# Shaping a nanobody against a RelE/ParE family toxin

The target is a bacterial RelE/ParE family toxin from a type II toxin-antitoxin system: MIYQVKITPFANRASKKFSPEVKKAAKAALKELAKNPYLGKELQAELSGFWSYKFLRYRIIFKADTQKKAVIVWAVGHRRDIYEAFGGHLLSLSSED

The starting nanobody, numbered sequentially along its chain: QVQLQESGGGLVQPGGSLRLSCAASGFTLDDYSMSWVRQAPGEGREWVSGINPVIDLTDYADSVKGRFTIARDNVKNTLYLLMDSLKSDDTAVYYCAKLRFVSFPPDISDIDSWGQGTQVTVSS

Folding the sequences together gives this model.
Amino acid sequence: MIYQVKITPFANRASKKFSPEVKKAAKAALKELAKNPYLGKELQAELSGFWSYKFLRYRIIFKADTQKKAVIVWAVGHRRDIYEAFGGHLLSLSSED
Amino acid sequence: QVQLQESGGGLVQPGGSLRLSCAASGFTLDDYSMSWVRQAPGEGREWVSGINPVIDLTDYADSVKGRFTIARDNVKNTLYLLMDSLKSDDTAVYYCAKLRFVSFPPDISDIDSWGQGTQVTVSS
Repeated sequence: MIYQVKITPFANRASKKFSPEVKKAAKAALKELAKNPYLGKELQAELSGFWSYKFLRYRIIFKADTQKKAVIVWAVGHRRDIYEAFGGHLLSLSSED
Repeated sequence: QVQLQESGGGLVQPGGSLRLSCAASGFTLDDYSMSWVRQAPGEGREWVSGINPVIDLTDYADSVKGRFTIARDNVKNTLYLLMDSLKSDDTAVYYCAKLRFVSFPPDISDIDSWGQGTQVTVSS
């Protein structure tokens, strides 16, 4: 029913730049995802397996683990930038293995 | 390499106060959720308080609400626990803990680093 929200360091660092208004909206969006993670849209291609949730002109990229009842927020940012920024982040993680 | 070093524990009378410190190195304190966890003799570990850098959220176990305050100093990269109105039930080893995620609510299973702990003893 209620999901625990977990935020990666990458998403956390991006959110530090948000205005107070955007942080408040992000907080509200996270509460909605905690109630129902299926409110988002499933992503395709190199971001397959991730989901996106819209708030204002921003996006939350996340995965839900229904067995552990957790929503893991992998990235958050303005719709204009977020998909390229996250795609690049994922590439850097695979090269660090 | 991540290191956490607690200090500030000691012996105090009921109703007294202490300030615990946790010096962090090897990571930026403000990038992660941080928690204080305590363990009384013969007991399991109990989450006490947490702080979330993203939404300036602090949270406390019901047993310590109104008496304890968690804080951080990003310049010194140090986490604090200010303890007031101490009771004998607060006697425990107190640990500073780093979580791999920013979590709501905190999840002890996400702790990836612990300090060595500092003993707090409240006795008459």

All structures and binding effects here are computed estimates, untested by experiment.

## CDR2 and CDR3

Are L57S and P105S together expected to raise or lower affinity? They are expected to raise it. The starting nanobody cannot be placed reliably on the toxin, whereas this design can. The new side chains hardly explain why: Ser57 in CDR2 has no lasting target contact, and Ser105 in CDR3 only grazes the toxin's Gln4. This design becomes the template, the best so far, on which further mutations are made.

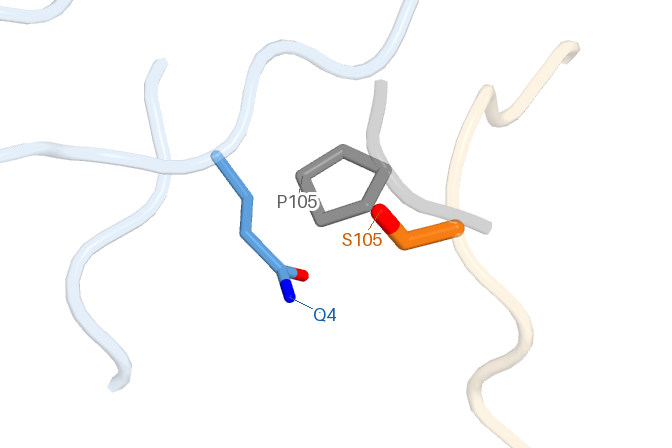
P105S near the toxin's Gln4, with the old side chain gray, the new one orange and target residues blue. In every panel, a dashed line is a polar contact in that particular model; the text counts only contacts that most of the models share.

Compare the P53D and V102H design with the template: which is predicted to bind more tightly? The template is. There, Pro53 brushes the toxin's Asn12, while Val102 rests against target Ile7 and Asn12 and forms a backbone-to-backbone hydrogen bond with Ile7. With both replaced, no dependable binding mode emerges, and either mutation could be responsible.

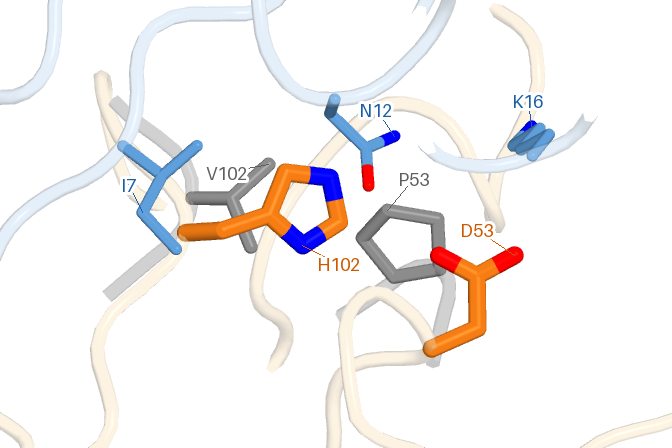
V102H and P53D with the toxin's Ile7, Asn12 and Lys16.

Are V54F and F101Y likely to make the nanobody stickier? Yes, it is predicted to be much stickier, and both join the template. Val54 has no stable partner, but Phe54 lies against the toxin's Ile7, Ser15, Lys23 and Leu30, with a backbone hydrogen bond to Lys23. Tyr101 meets the same target residues as Phe101: Lys6, Ile7, Thr8 and Ile72. A new ring spanning strand and helix residues plausibly supplies the gain, though this pair cannot separate the two effects.

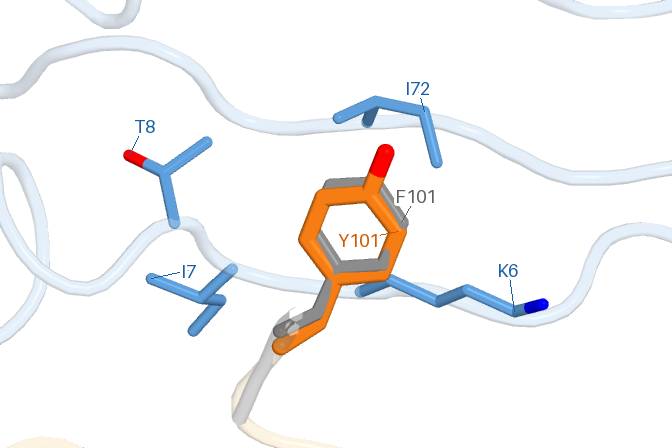
F101Y among the toxin's Lys6, Ile7, Thr8 and Ile72.

## CDR3 along the toxin's N-terminal strand

Should we expect V102S to enhance or reduce affinity? We should expect a reduction. Ser102 keeps the backbone bond to the toxin's Ile7 and adds a hydrogen bond to Asn12, but gives up valine's packing against both. The nanobody's Asp30 also loses its backbone bond to Asn12. Nonpolar contact seems worth more here than the new polar one.

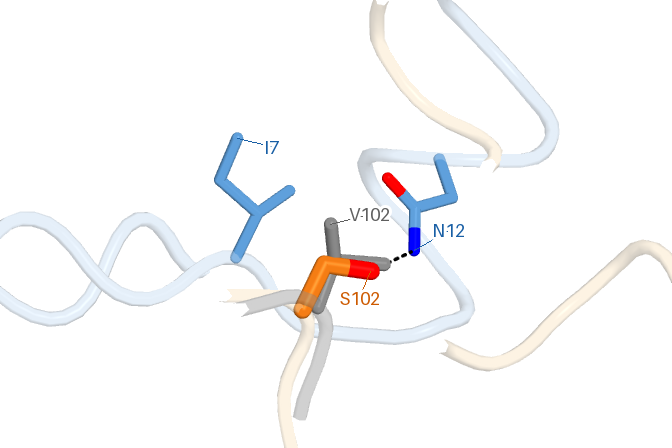
V102S beside the toxin's Ile7 and Asn12.

Which is modeled to bind more tightly, the S103L design or the template? The template, by a wide margin. Ser103 only skims the toxin's Val5, whereas Leu103 settles against its Lys6. The contacts do not explain the loss, but they show that added packing need not help.

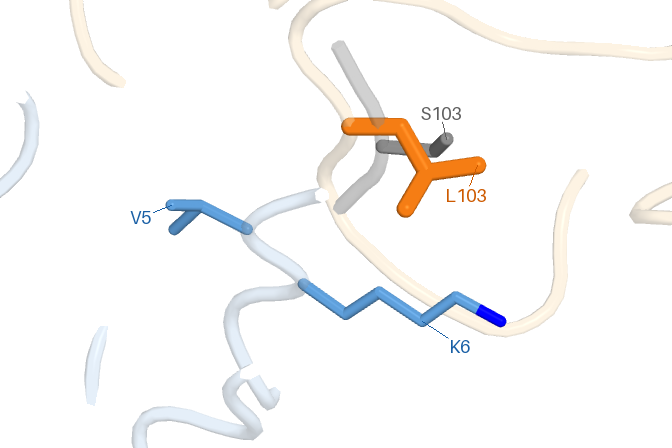
S103L with the toxin's Val5 and Lys6.

Are Y101I and I111V likely to strengthen the nanobody's grip? No, the predicted grip is much weaker. Of the tyrosine's target partners, Ile101 keeps only Lys6, and the nanobody's Asp110 stops packing against that lysine. Position 111 has no persistent target contact either way, so suspicion falls on trading a broad ring for a shorter, branched side chain.

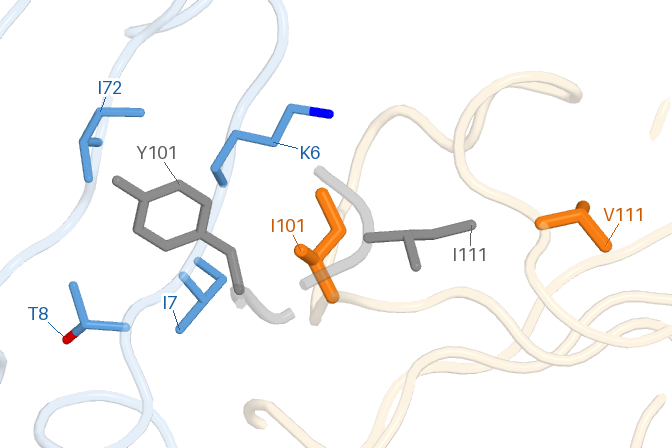
Y101I and I111V with the toxin's Lys6, Ile7, Thr8 and Ile72.

## Around the toxin's helices

Are F54P and I55V expected to help or hurt affinity? They are expected to hurt it greatly. Pro54 merely brushes the toxin's Asn12 and Lys16, abandoning the surface that phenylalanine covers, and Val55 loses isoleucine's contact with target Lys27. The nanobody's Phe104 also lets go of target Val5 and Ile7. Lost hydrophobic packing is a likely cause, and proline may also reshape the loop.

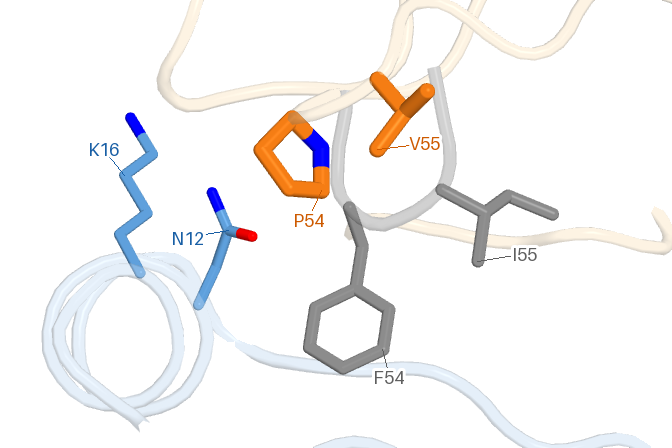
F54P and I55V near the toxin's Asn12 and Lys16, with the old binder laid onto the new pose.

Set D30M and Y32F, both in CDR1, against the template: which should bind more tightly? The prediction strongly favors the template. Either ring at 32 rests on the toxin's Pro9. Met30 still touches target Lys16, but lacks aspartate's salt bridge and backbone hydrogen bond to it. The missing charge is the more visible explanation, although the lost tyrosine hydroxyl may matter too.

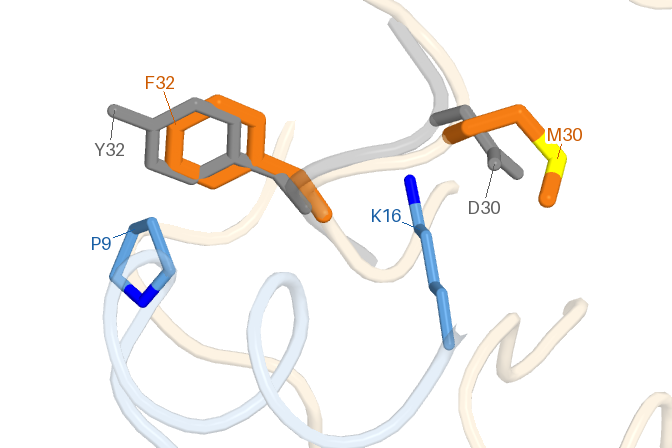
D30M and Y32F beside the toxin's Pro9 and Lys16.

Is V102M likely to make the nanobody stickier? No, it is predicted to be far less sticky. Met102 retains valine's contacts and also reaches the toxin's Pro9, so the contacts alone give no reason. Perhaps a compact, beta-branched residue supports the backbone pairing better than a long, flexible one.

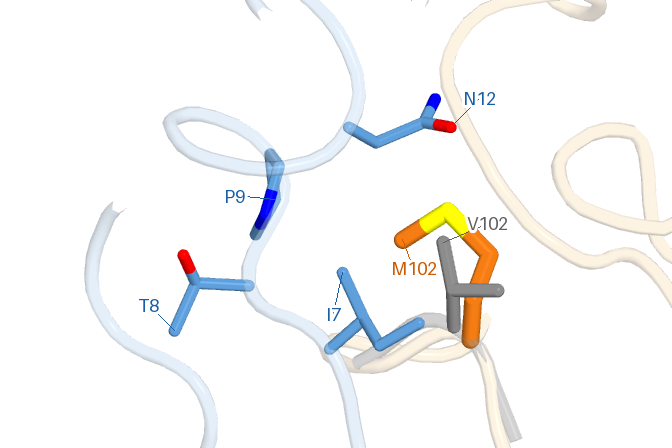
V102M with the toxin's Ile7, Thr8, Pro9 and Asn12.

Is I55T expected to enhance or reduce affinity? It is expected to enhance it, and Thr55 enters the template. Both side chains lean on the toxin's Lys27, and the nanobody's Asp30 loses a backbone bond to target Lys16, so no new contact accounts for the gain. A smaller, polar residue may sit more comfortably beside a charged lysine.

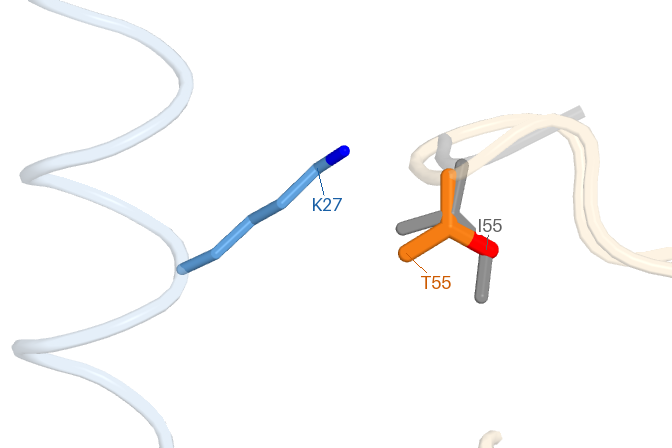
I55T next to the toxin's Lys27.

## The Lys6 patch and the neighboring loops

Between the template and a design carrying R100L and Y101I, which is the tighter predicted binder? The template, by far. Its Arg100 only grazes the toxin's Pro9, while Tyr101 covers target Lys6, Ile7, Thr8 and Ile72. The mutant has no trustworthy placement at all. Isoleucine at 101 again accompanies a large loss, though removing the arginine may contribute.

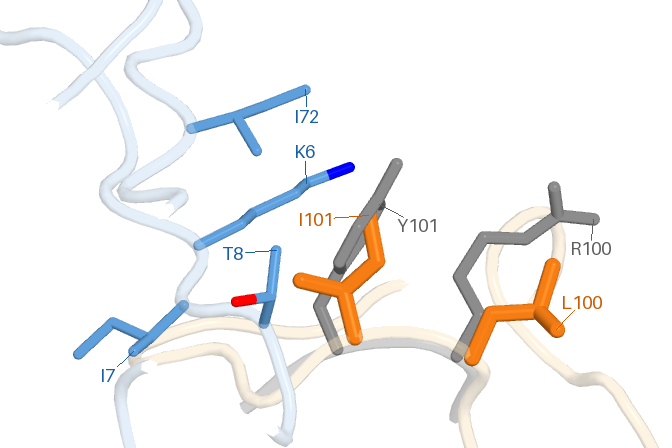
Y101I and R100L with the toxin's Lys6, Ile7, Thr8 and Ile72.

Would Y101H with D110N make the nanobody cling better? No, it is modeled to cling much less well. His101 keeps the tyrosine's partners except the toxin's Lys6, and Asn110 trades packing and a salt bridge with that lysine for a faint touch. The nanobody's Asp107 forms a bridge instead, apparently too little compensation for two mutations that loosen the hold on the same residue.

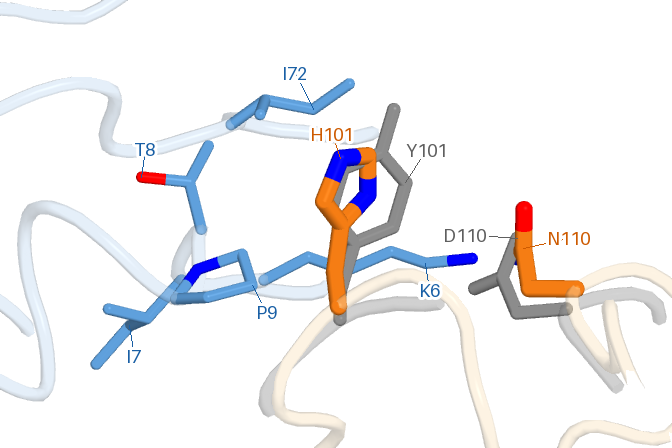
Y101H and D110N with the toxin's Lys6, Ile7, Thr8, Pro9 and Ile72.

Are T55D and Y101E expected to raise or lower affinity? They are expected to lower it sharply. Asp55 turns threonine's packing against the toxin's Lys27 into a salt bridge, but Glu101 scarcely reaches the patch that tyrosine covers. Even on a lysine-rich surface, negative charge seems a poor substitute for aromatic packing.

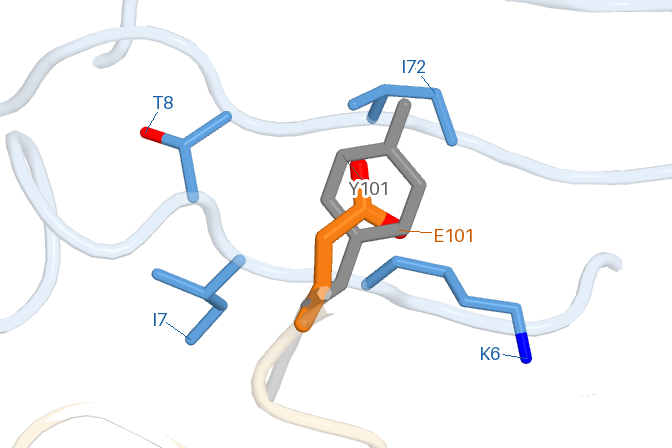
Y101E near the toxin's Lys6, Ile7, Thr8 and Ile72.

Compare T55W plus V102F with the template: which is computed to bind more tightly? The template is, by a large margin. Trp55 extends beyond the toxin's Lys27 to Lys23 and Leu30, and Phe102 keeps valine's partners. Polar contacts shift, however: the nanobody's Asp31 moves its salt bridge from target Arg13 to Lys16, and Pro53 loses its backbone bond to Lys16. The extra bulk may displace neighboring loops.

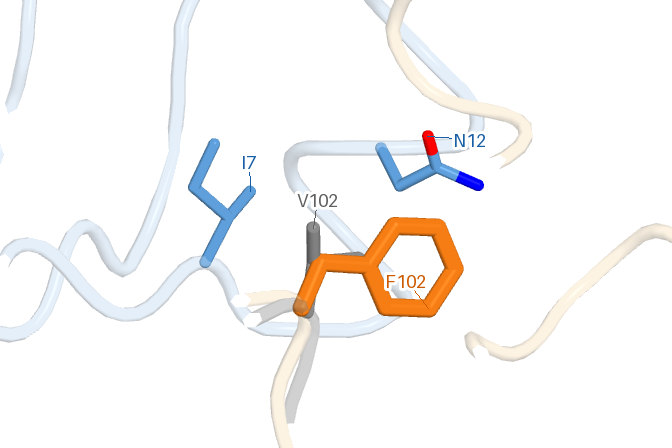
V102F beside the toxin's Ile7 and Asn12.

Is Y101T alone likely to make the nanobody stickier? No, predicted binding is far weaker. Thr101 only skims the toxin's Lys6 and Ile7 and no longer reaches Thr8 or Ile72, while the nanobody's Asp110 loses its packing against Lys6. This design isolates position 101 and supports the inference that the patch needs a large ring.

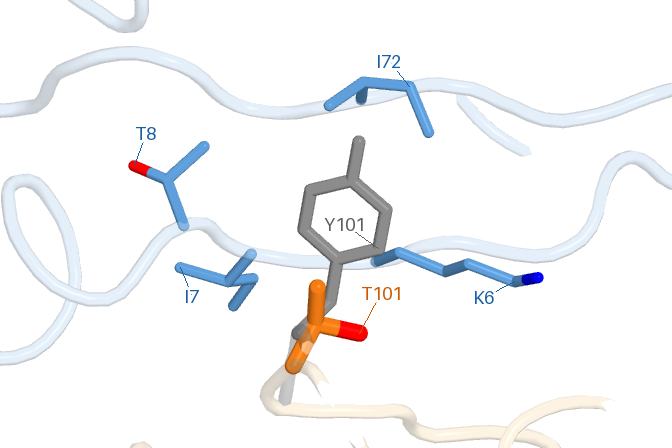
Y101T with the toxin's Lys6, Ile7, Thr8 and Ile72.

Are P53Q and S105H expected to enhance or reduce affinity? They are expected to reduce it greatly. His105 makes fuller contact with the toxin's Gln4 than serine does, but Gln53 loses proline's backbone bond to target Lys16 and only brushes Asn12. The nanobody's Phe104 also leaves target Ile7. Proline may hold CDR2 in a useful shape, though either mutation could cause the loss.

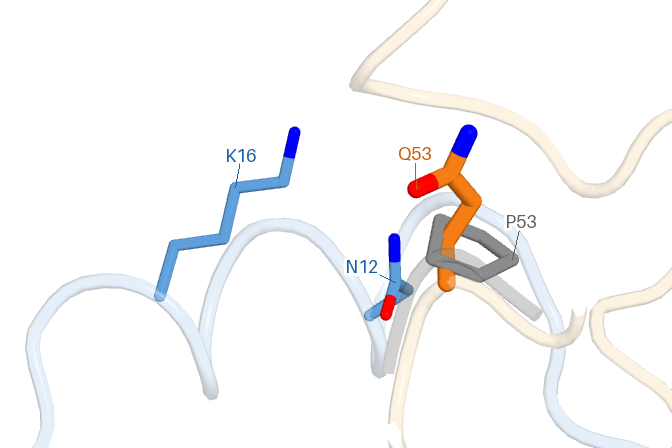
P53Q near the toxin's Asn12 and Lys16.

## The whole interface

The best design overall carries V54F, I55T, L57S, F101Y and P105S. It has a confidently modeled interface and is predicted to bind far better than the starting nanobody.

Its sequence: QVQLQESGGGLVQPGGSLRLSCAASGFTLDDYSMSWVRQAPGEGREWVSGINPFTDSTDYADSVKGRFTIARDNVKNTLYLLMDSLKSDDTAVYYCAKLRYVSFSPDISDIDSWGQGTQVTVSS

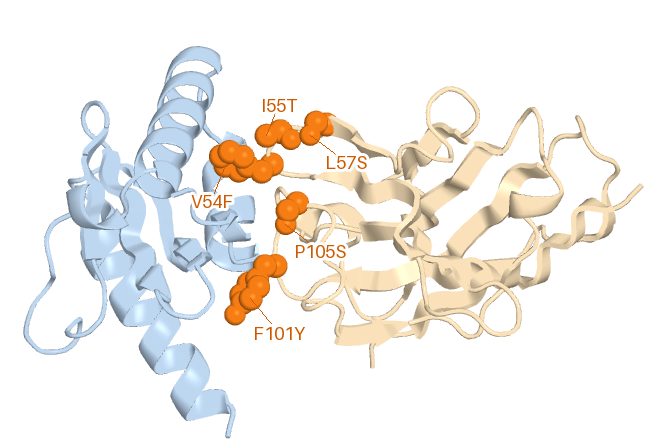
The final complex, with the toxin pale blue, the nanobody pale orange and side chains that differ from the start as orange spheres.

What, then, does this toxin want from a binder? The predictions favor two aromatic anchors: Phe54 against the toxin's Ile7, Ser15, Lys23 and Leu30, and Tyr101 across its Lys6, Ile7, Thr8 and Ile72. Beside them, compact Val102 pairs its backbone with target Ile7, Phe104 covers target Val5 and Ile7, and Tyr32 rests on target Pro9.

Around this core, they favor acidic residues facing basic ones, with the nanobody's Asp30, Asp31 and Asp110 meeting the toxin's Lys16, Arg13 and Lys6, respectively. They also prefer threonine to isoleucine at 55, and support keeping Pro53 and a small serine at 103.

They argue against shrinking the ring at 101, replacing Val102 with a polar or longer side chain, and putting leucine at 103. Removing the ring at 54 or the charges at 30 and 110 also looks costly, though that evidence comes only from paired mutations.